The target was 1,4-dihydroxy-2-naphthoyl-CoA hydrolase from an unclassified bacterium.

Target sequence: MTGRPLPWTGPFQDLLGYAGRVEADGAVVLELDVGERHVNQYGVAHGGITLTLLDAAGGLAALVAADAPERVATISMATNFVRGVMPGRVRAVGRVEHMGGTVAHTRMELFDAGGRLLAEAQGAYRLFRRRDAGDGGSPAP

Starting nanobody, numbered sequentially rather than by an antibody scheme: QVQLVESGGGLVQAGGSLRLSCAASGSITNFFAEGWYRQAPGKQRELVAAIKFLGSIKYADSVKGRFTLSRDNAKNTVYLQMNSLKPEDTAVYYCNVFVGIDYWGQGTQVTVSS

Predicted structure:
Amino acid sequence: MTGRPLPWTGPFQDLLGYAGRVEADGAVVLELDVGERHVNQYGVAHGGITLTLLDAAGGLAALVAADAPERVATISMATNFVRGVMPGRVRAVGRVEHMGGTVAHTRMELFDAGGRLLAEAQGAYRLFRRRDAGDGGSPAP
Amino acid sequence: QVQLVESGGGLVQAGGSLRLSCAASGSITNFFAEGWYRQAPGKQRELVAAIKFLGSIKYADSVKGRFTLSRDNAKNTVYLQMNSLKPEDTAVYYCNVFVGIDYWGQGTQVTVSS
């Protein structure tokens, strides 16, 4: 069956409308119903939607896999846009390929409802681990 | 939206015990992490104990064996049971939850006298 639901990840998730889960093997799966607010003038999803889903899947995979990080930040992402993303349900899958001490390396894929590959990427994510000194997560005010 | 209400701090003699509580309320009840941090005068804030998303609990080395973090899911409340308290545990203790951003309590003072 389905994996463990991901918590709310912030207002940008609300803006785009995606939701996610973590599978038993550690993969992060994000789903989005691509609709009118996501498409360009040709009726296909803006490339930025694809990039956002892939980046979020990779970063969240790194966050979940890493031991108690404060946060994760994107270093780089290389993406191949394989097919146009038509309105409908899409699914982004992110996996950690290699976990270093300060950098996680990931692979991400975007699929349509029929399982066709729409896009793929590889990424690197900086891990800000909680240690002796804070990184900027000081108590408000 | 998350609101955190802390309680249980105070003054205690060395060797004593305190139990801190943090009740979370609001529209969000699933977190990537939740737990307690502390900050002593002149020092940086440090992790005391946290429950991670997949259920494991991390403790600072300085408190292992003495402090126990637990959760009451029905009340959406975490507890920090602090036993065998030492003067070096004196600090302001902050409840924290992480859900895309950090939410912090206002802090509760724990003072351990010798």

Every structure and binding outcome described here was predicted by computation, not measured.

## Round 1: F32I and D102N

With F32I in CDR1 and D102N in CDR3, the nanobody was predicted to bind far worse than the starting design. Its Phe32 had rested against target Leu6, Pro7, Thr9, Leu60 and Leu63, a largely nonpolar patch, while its Asp102 lay near the similarly charged target Glu70. The variant could not be placed reliably. Lost aromatic packing may have outweighed any relief of repulsion, and the starting design remained the running best.

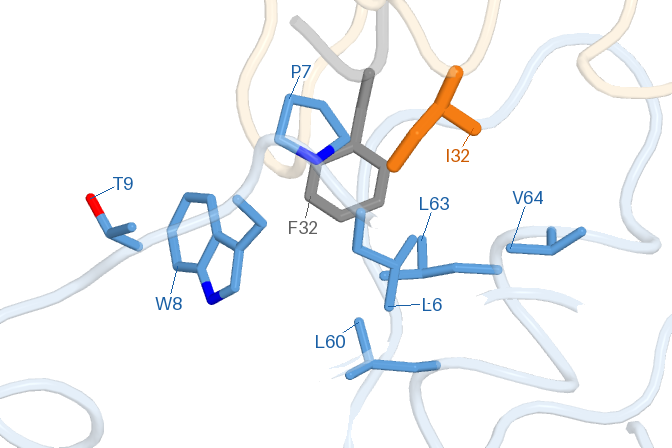
F32I beside target Leu6, Pro7, Leu60 and Leu63, with the old side chain gray, the new one orange and target residues blue. Only one of the repeated predictions is pictured each time, with dashes for its possible hydrogen bonds; the discussion ignores those that don't recur across predictions.

## Round 2: F32I and L54Y

Pairing F32I with L54Y in CDR2 made binding far less likely, by the model. Binder Leu54 had touched target Val64, and tyrosine brought a larger ring and a polar hydroxyl to that aliphatic contact. No dependable complex emerged. Suspicion fell on the recurring F32I, although it had not been tested alone.

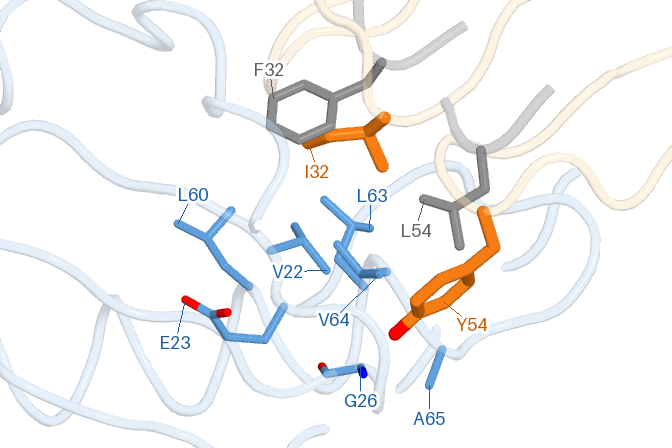
F32I and L54Y with target Val22, Leu60, Leu63 and Val64.

## Round 3: F32L and Y103H

The combination of F32L and Y103H was predicted to bind far worse. Binder Tyr103, in CDR3, had only grazed target Trp8, so replacing the well-packed Phe32 seemed the likelier cause. Leucine retained nonpolar character without the ring's flat face, but the variant's placement was too uncertain to show the consequences.

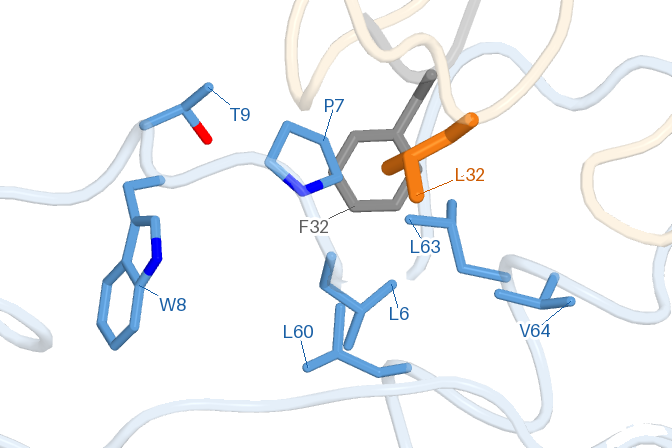
F32L among target Leu6, Pro7, Trp8 and Leu63.

## Round 4: L54I and V99G

Predicted binding fell sharply with L54I and V99G. Binder Leu54 had met target Val64, and Val99 in CDR3 had leaned on target Trp8. Isoleucine moved a branch closer to the backbone, while glycine removed a side chain and could have loosened the loop. Either might explain why the model found no convincing arrangement.

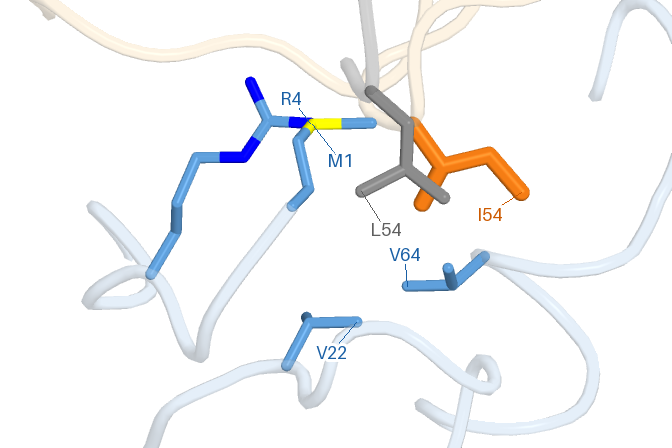
L54I near target Met1, Arg4, Val22 and Val64.

## Round 5: F98M and Y103F

The CDR3 mutations F98M and Y103F left predicted binding about the same. Binder Phe98 had packed against target Leu63, whereas methionine brushed Leu63, Ala68, Pro69, Glu70 and Arg130. Binder Phe103 lost tyrosine's faint touch on target Trp8, and binder Ala60 gained contact with target Ala133. Scattered light contacts may have offset the lost packing, but neither mutation was kept.

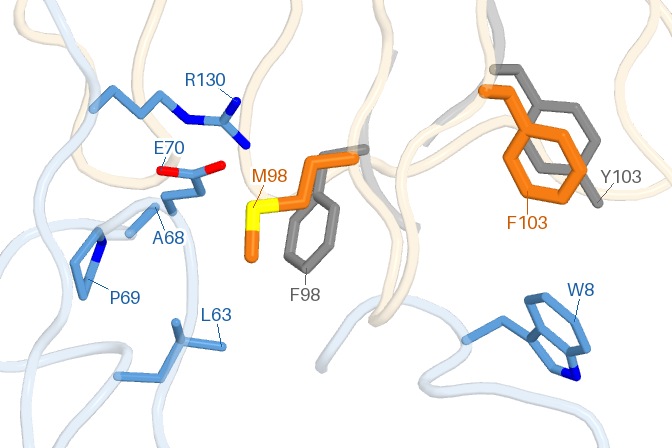
F98M and Y103F with target Trp8, Leu63, Pro69 and Glu70.

## Round 6: N30Y and F31M

By the model, a nanobody carrying N30Y and F31M in CDR1 was far less likely to bind. Its Asn30 had hydrogen-bonded to the backbone of target Pro5 and packed against Pro7, which binder Phe31 only skimmed. The variant had no reliable placement, perhaps because tyrosine could not fit where a short amide had approached the backbone.

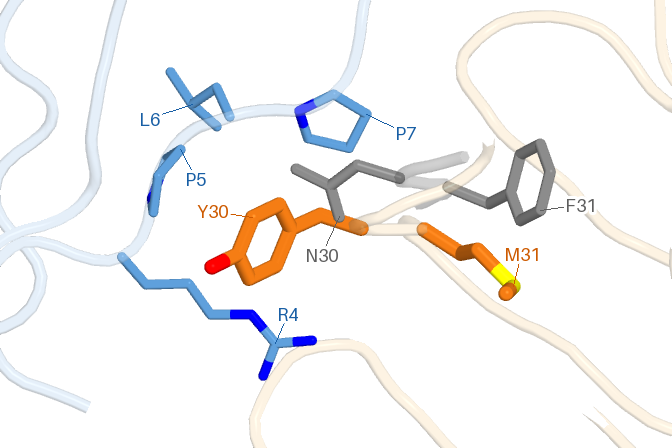
N30Y and F31M along target Arg4, Pro5, Leu6 and Pro7.

## Round 7: F32D and Y103F

Together, F32D and Y103F gave far worse predicted binding. No trustworthy complex remained to inspect. Since Y103F had been tolerated in round 5, aspartate was the stronger suspect: burying its charge against target Leu6, Leu60 and Leu63 would mean shedding water without gaining a compensating partner.

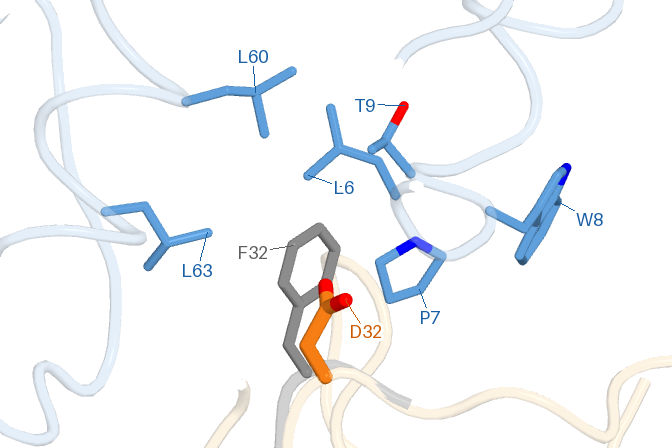
F32D laid onto the earlier design's pose, near target Leu6, Pro7, Leu60 and Leu63.

## Round 8: F32I and F53I

When F32I was combined with F53I in CDR2, the nanobody was predicted to bind far better, and it became the running best. Binder Ile32 covered a smaller patch than phenylalanine had, touching target Pro7 and Leu63. Binder Ile53 kept the backbone hydrogen bond to target Arg4 and the packing against Arg4 and Val22, but gave up Pro7.

The nanobody also shifted. Its Lys52 gained a hydrogen bond to the backbone of target Ala65, and its Leu54 reached target Val22. Binder Ile28 left target Trp8, while binder Asn30 exchanged its hydrogen bond to target Pro5 for packing. Because F32I had fared badly with other partners, shrinking both rings together may have allowed a better seating.

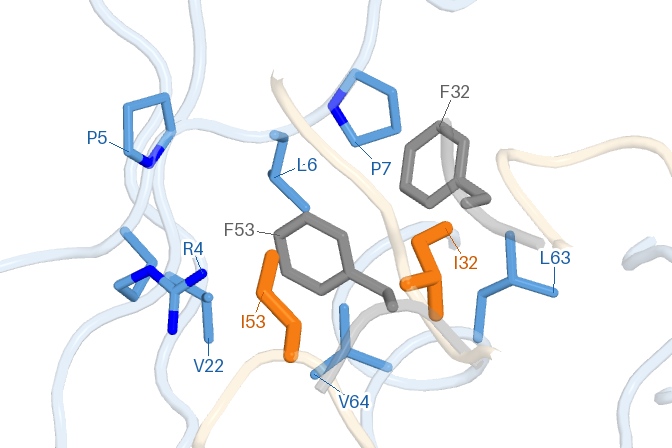
F53I and F32I with target Arg4, Pro7, Val22 and Leu63.

## Round 9: N30T and F31L

Adding N30T and F31L to the new running best made binding far less likely in the model. Binder Asn30 had lain along target Pro5, Leu6 and Pro7, while binder Phe31 made no persistent contact. As in round 6, changing both left no credible complex. Asparagine's fit may have mattered, or Phe31 may have supported the loop's shape.

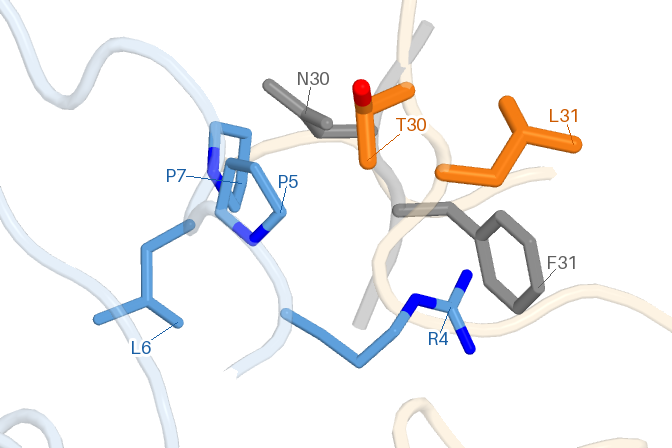
N30T and F31L laid onto the earlier design's pose, beside target Pro5, Leu6 and Pro7.

## Round 10: I32L and F98R

The I32L and F98R variant was predicted to bind far worse. Binder Leu32 still touched target Pro7 and Leu63. Binder Arg98 abandoned phenylalanine's contacts with target Leu63 and Pro69, hydrogen-bonding to the Glu70 backbone and packing against Glu70 and Arg71. This put its positive charge near target Arg130. The nanobody shifted, and its Lys52 lost the salt bridge to target Asp67, costs that plausibly exceeded the new bond's value.

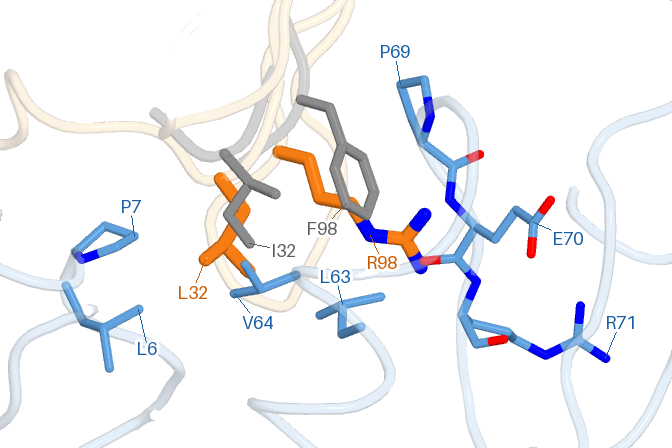
F98R and I32L with target Pro7, Leu63, Glu70 and Arg71.

## Round 11: I53F and I101T

Far worse predicted binding followed the reversion I53F combined with I101T in CDR3. Binder Ile53 had contacted target Arg4 and Val22, whereas binder Ile101 had no lasting partner. As in rounds 1 and 2, a nanobody holding both Ile32 and Phe53 could not be positioned confidently. This suggested that Ile32 depended on Ile53, though each case included another mutation.

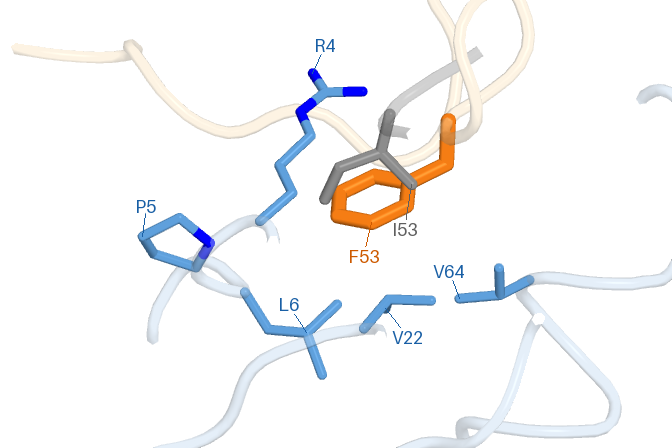
I53F beside target Arg4, Pro5, Val22 and Val64.

## Round 12: F98W and V99I

With F98W and V99I, the model judged binding far less likely. Binder Ile99 preserved valine's contact with target Pro7. Binder Trp98 hydrogen-bonded to the backbone of target Pro69 and reached Arg130, but left Leu63. As the nanobody moved, its Lys52 lost the bonds to target Ala65 and Asp67, and its Lys58 also left Asp67. Extra bulk in CDR3 appeared to disturb contacts in CDR2.

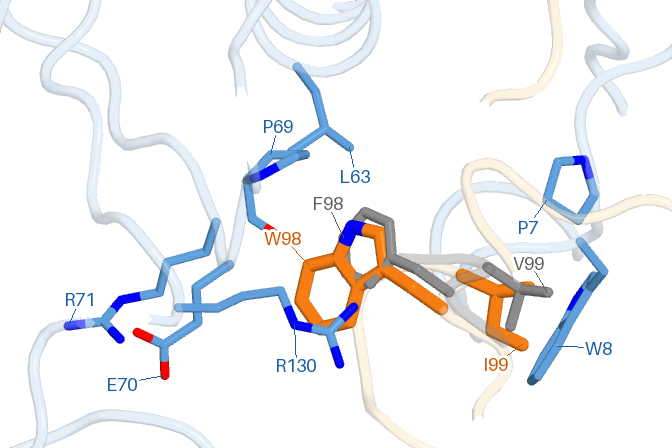
F98W and V99I with target Pro7, Leu63, Pro69 and Arg130.

## Round 13: L54R and F98L

Mutations L54R and F98L produced a design predicted to bind far worse. Binder Leu54 had lain against target Val22, Glu23 and Ala24, and binder Phe98 against target Leu63, Pro69 and Glu70. Arginine could in principle have paired with Glu23, but no reliable structure supported that. Poorer nonpolar packing at either site was a possible cause.

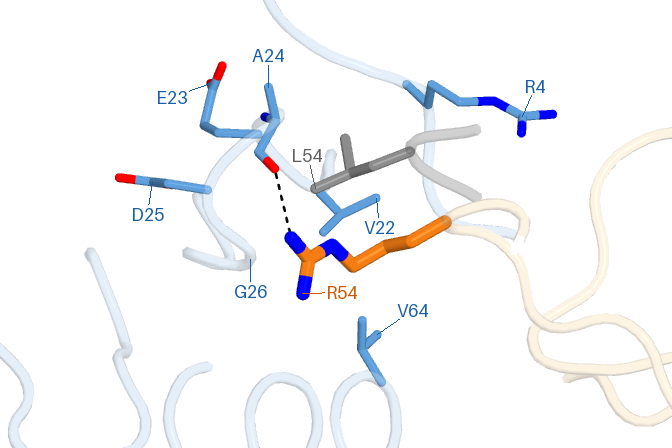
L54R near target Arg4, Val22, Glu23 and Ala24.

## Round 14: A33Q and D102N

The nanobody bearing A33Q and D102N was predicted to bind better, and both mutations joined the running best. In CDR1, Ala33 had made no consistent contact, but the longer glutamine hydrogen-bonded to the backbone of target Ala68. Binder Asn102 removed the negative charge near target Glu70 and bonded to the Pro69 backbone. Neutral amides seemed well suited to this target loop, although their contributions could not be separated.

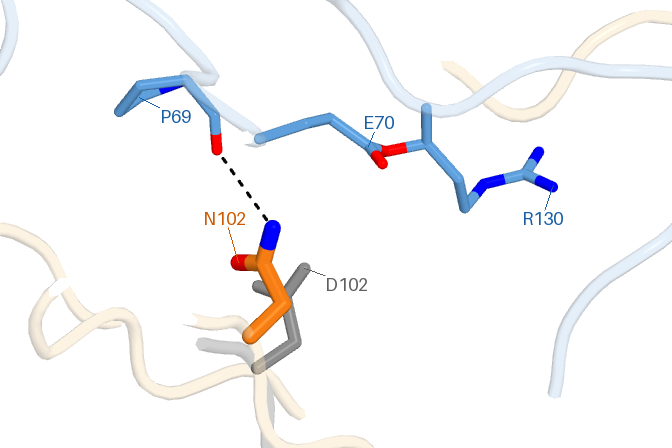
D102N beside target Pro69, Glu70 and Arg130.

## Round 15: I32M and G100R

Binding became far less likely, by the model, with I32M and G100R. Binder Met32 kept isoleucine's contacts with target Leu6, Pro7 and Val64 and added Leu63. In CDR3, Gly100 had grazed target Glu70, whereas arginine lay against target Trp8 and Thr9. Binder Gln33 also gained a hydrogen bond to the target Ala66 backbone. These added contacts did not explain the decline.

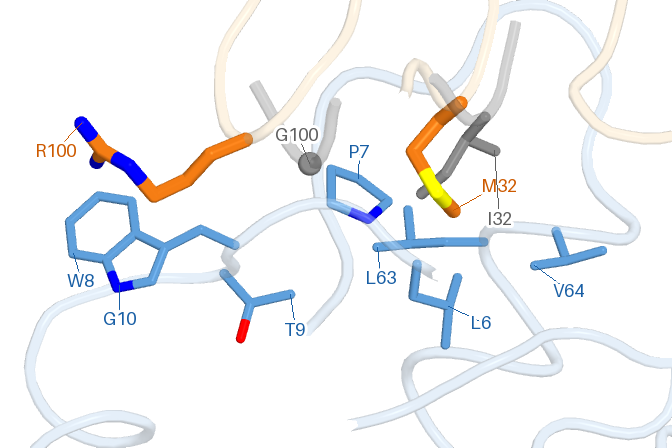
I32M and G100R with target Pro7, Trp8, Thr9 and Leu63.

## Round 16: I32L and F98M

Combining I32L with F98M gave a nanobody predicted to bind worse than the running best. Its Leu32 touched target Pro7 and Leu63 but lost Leu6 and Val64. Its Met98 held target Leu63 and Glu70 but lost Pro69. A new hydrogen bond from binder Asn102 to the target Glu70 backbone apparently did not make up for the altered packing.

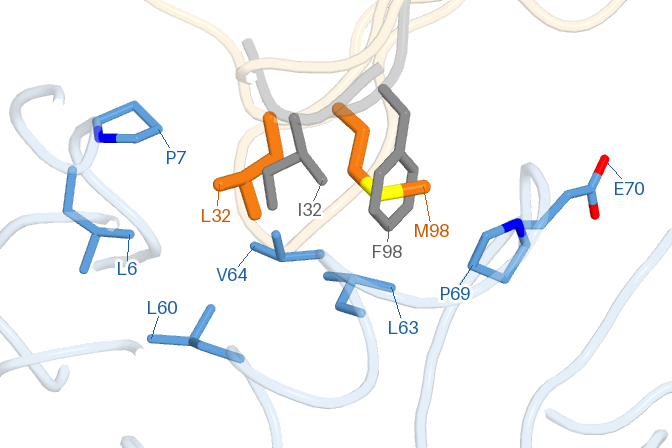
I32L and F98M with target Pro7, Leu63, Pro69 and Glu70.

## Round 17: K58V and F98D

For K58V and F98D, the prediction was far worse binding. Lys58 in CDR2 had formed a salt bridge with target Asp67, which valine could not supply. Aspartate replaced the binder ring beside target Leu63, Pro69 and Glu70, risking repulsion from the glutamate. Either change could have accounted for the absence of a well-defined complex.

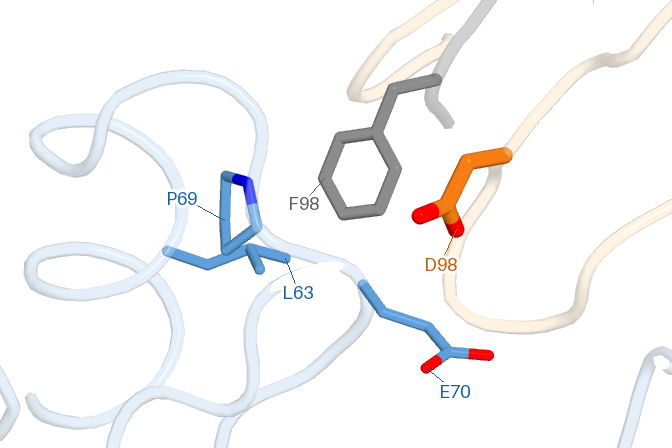
F98D near target Leu63, Pro69 and Glu70.

## Round 18: L54D and F98W

The model made the L54D and F98W variant far less likely to bind. Binder Leu54 had packed against target Val22 and Ala24, poor partners for a carboxylate. Tryptophan enlarged the binder ring beside target Leu63 and Pro69, as it had in round 12. Without a dependable placement, neither mutation could be singled out.

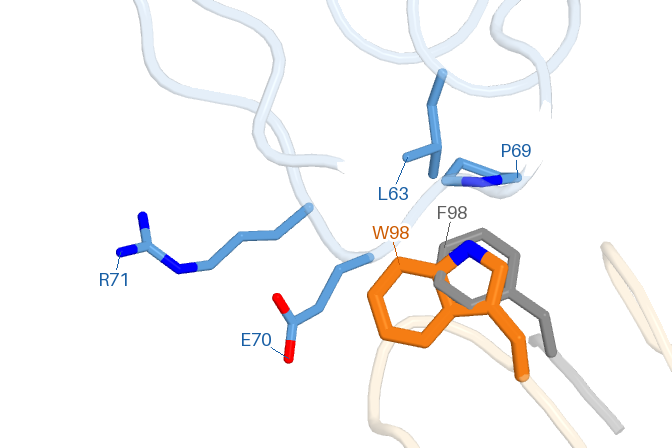
F98W beside target Leu63, Pro69, Glu70 and Arg71.

## The resulting design

The best design overall came from round 14. It carried F32I, A33Q, F53I and D102N and was predicted to bind far better than the start, with a confidently modelled interface.

Final sequence: QVQLVESGGGLVQAGGSLRLSCAASGSITNFIQEGWYRQAPGKQRELVAAIKILGSIKYADSVKGRFTLSRDNAKNTVYLQMNSLKPEDTAVYYCNVFVGINYWGQGTQVTVSS

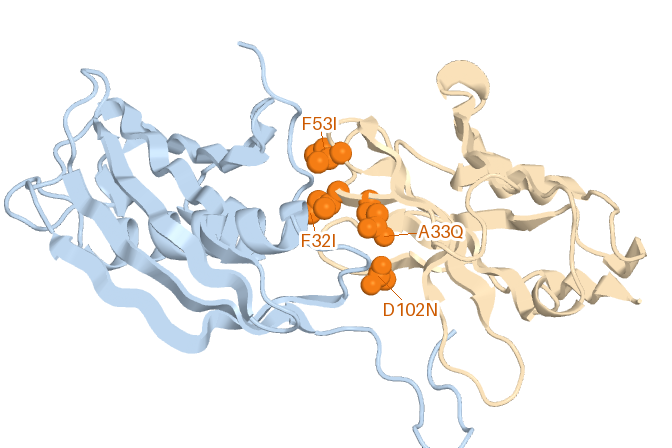
The whole final complex, with the target pale blue, the binder pale orange and side chains that differ from the start as orange spheres.

## What the target wants

The predictions favored compact nonpolar side chains against the target's N-terminal loop and neighboring hydrophobic surface. Binder Ile32 met target Leu6, Pro7 and Val64, and binder Ile53 met target Arg4 and Val22, with the gain seen only when the isoleucines came together. The best design also retained Asn30 and Val99 against target Pro7, Leu54 against target Val22 and Ala24, and Phe98 across target Leu63, Pro69 and Glu70.

Along target Ala65 to Glu70, the predictions favored hydrogen-bond donors: neutral amides at binder positions 33 and 102 for the backbone, and lysines at 52 and 58 for target Asp67.

They disfavored designs with charge at binder positions 32, 54 or 98, tryptophan at 98, joint replacement of Asn30 and Phe31, or shifts that broke the lysine contacts. Since mutations always came in pairs, these residue preferences remained inferences. Across the rounds, matching the target's shape and charge appeared to matter more than adding contacts.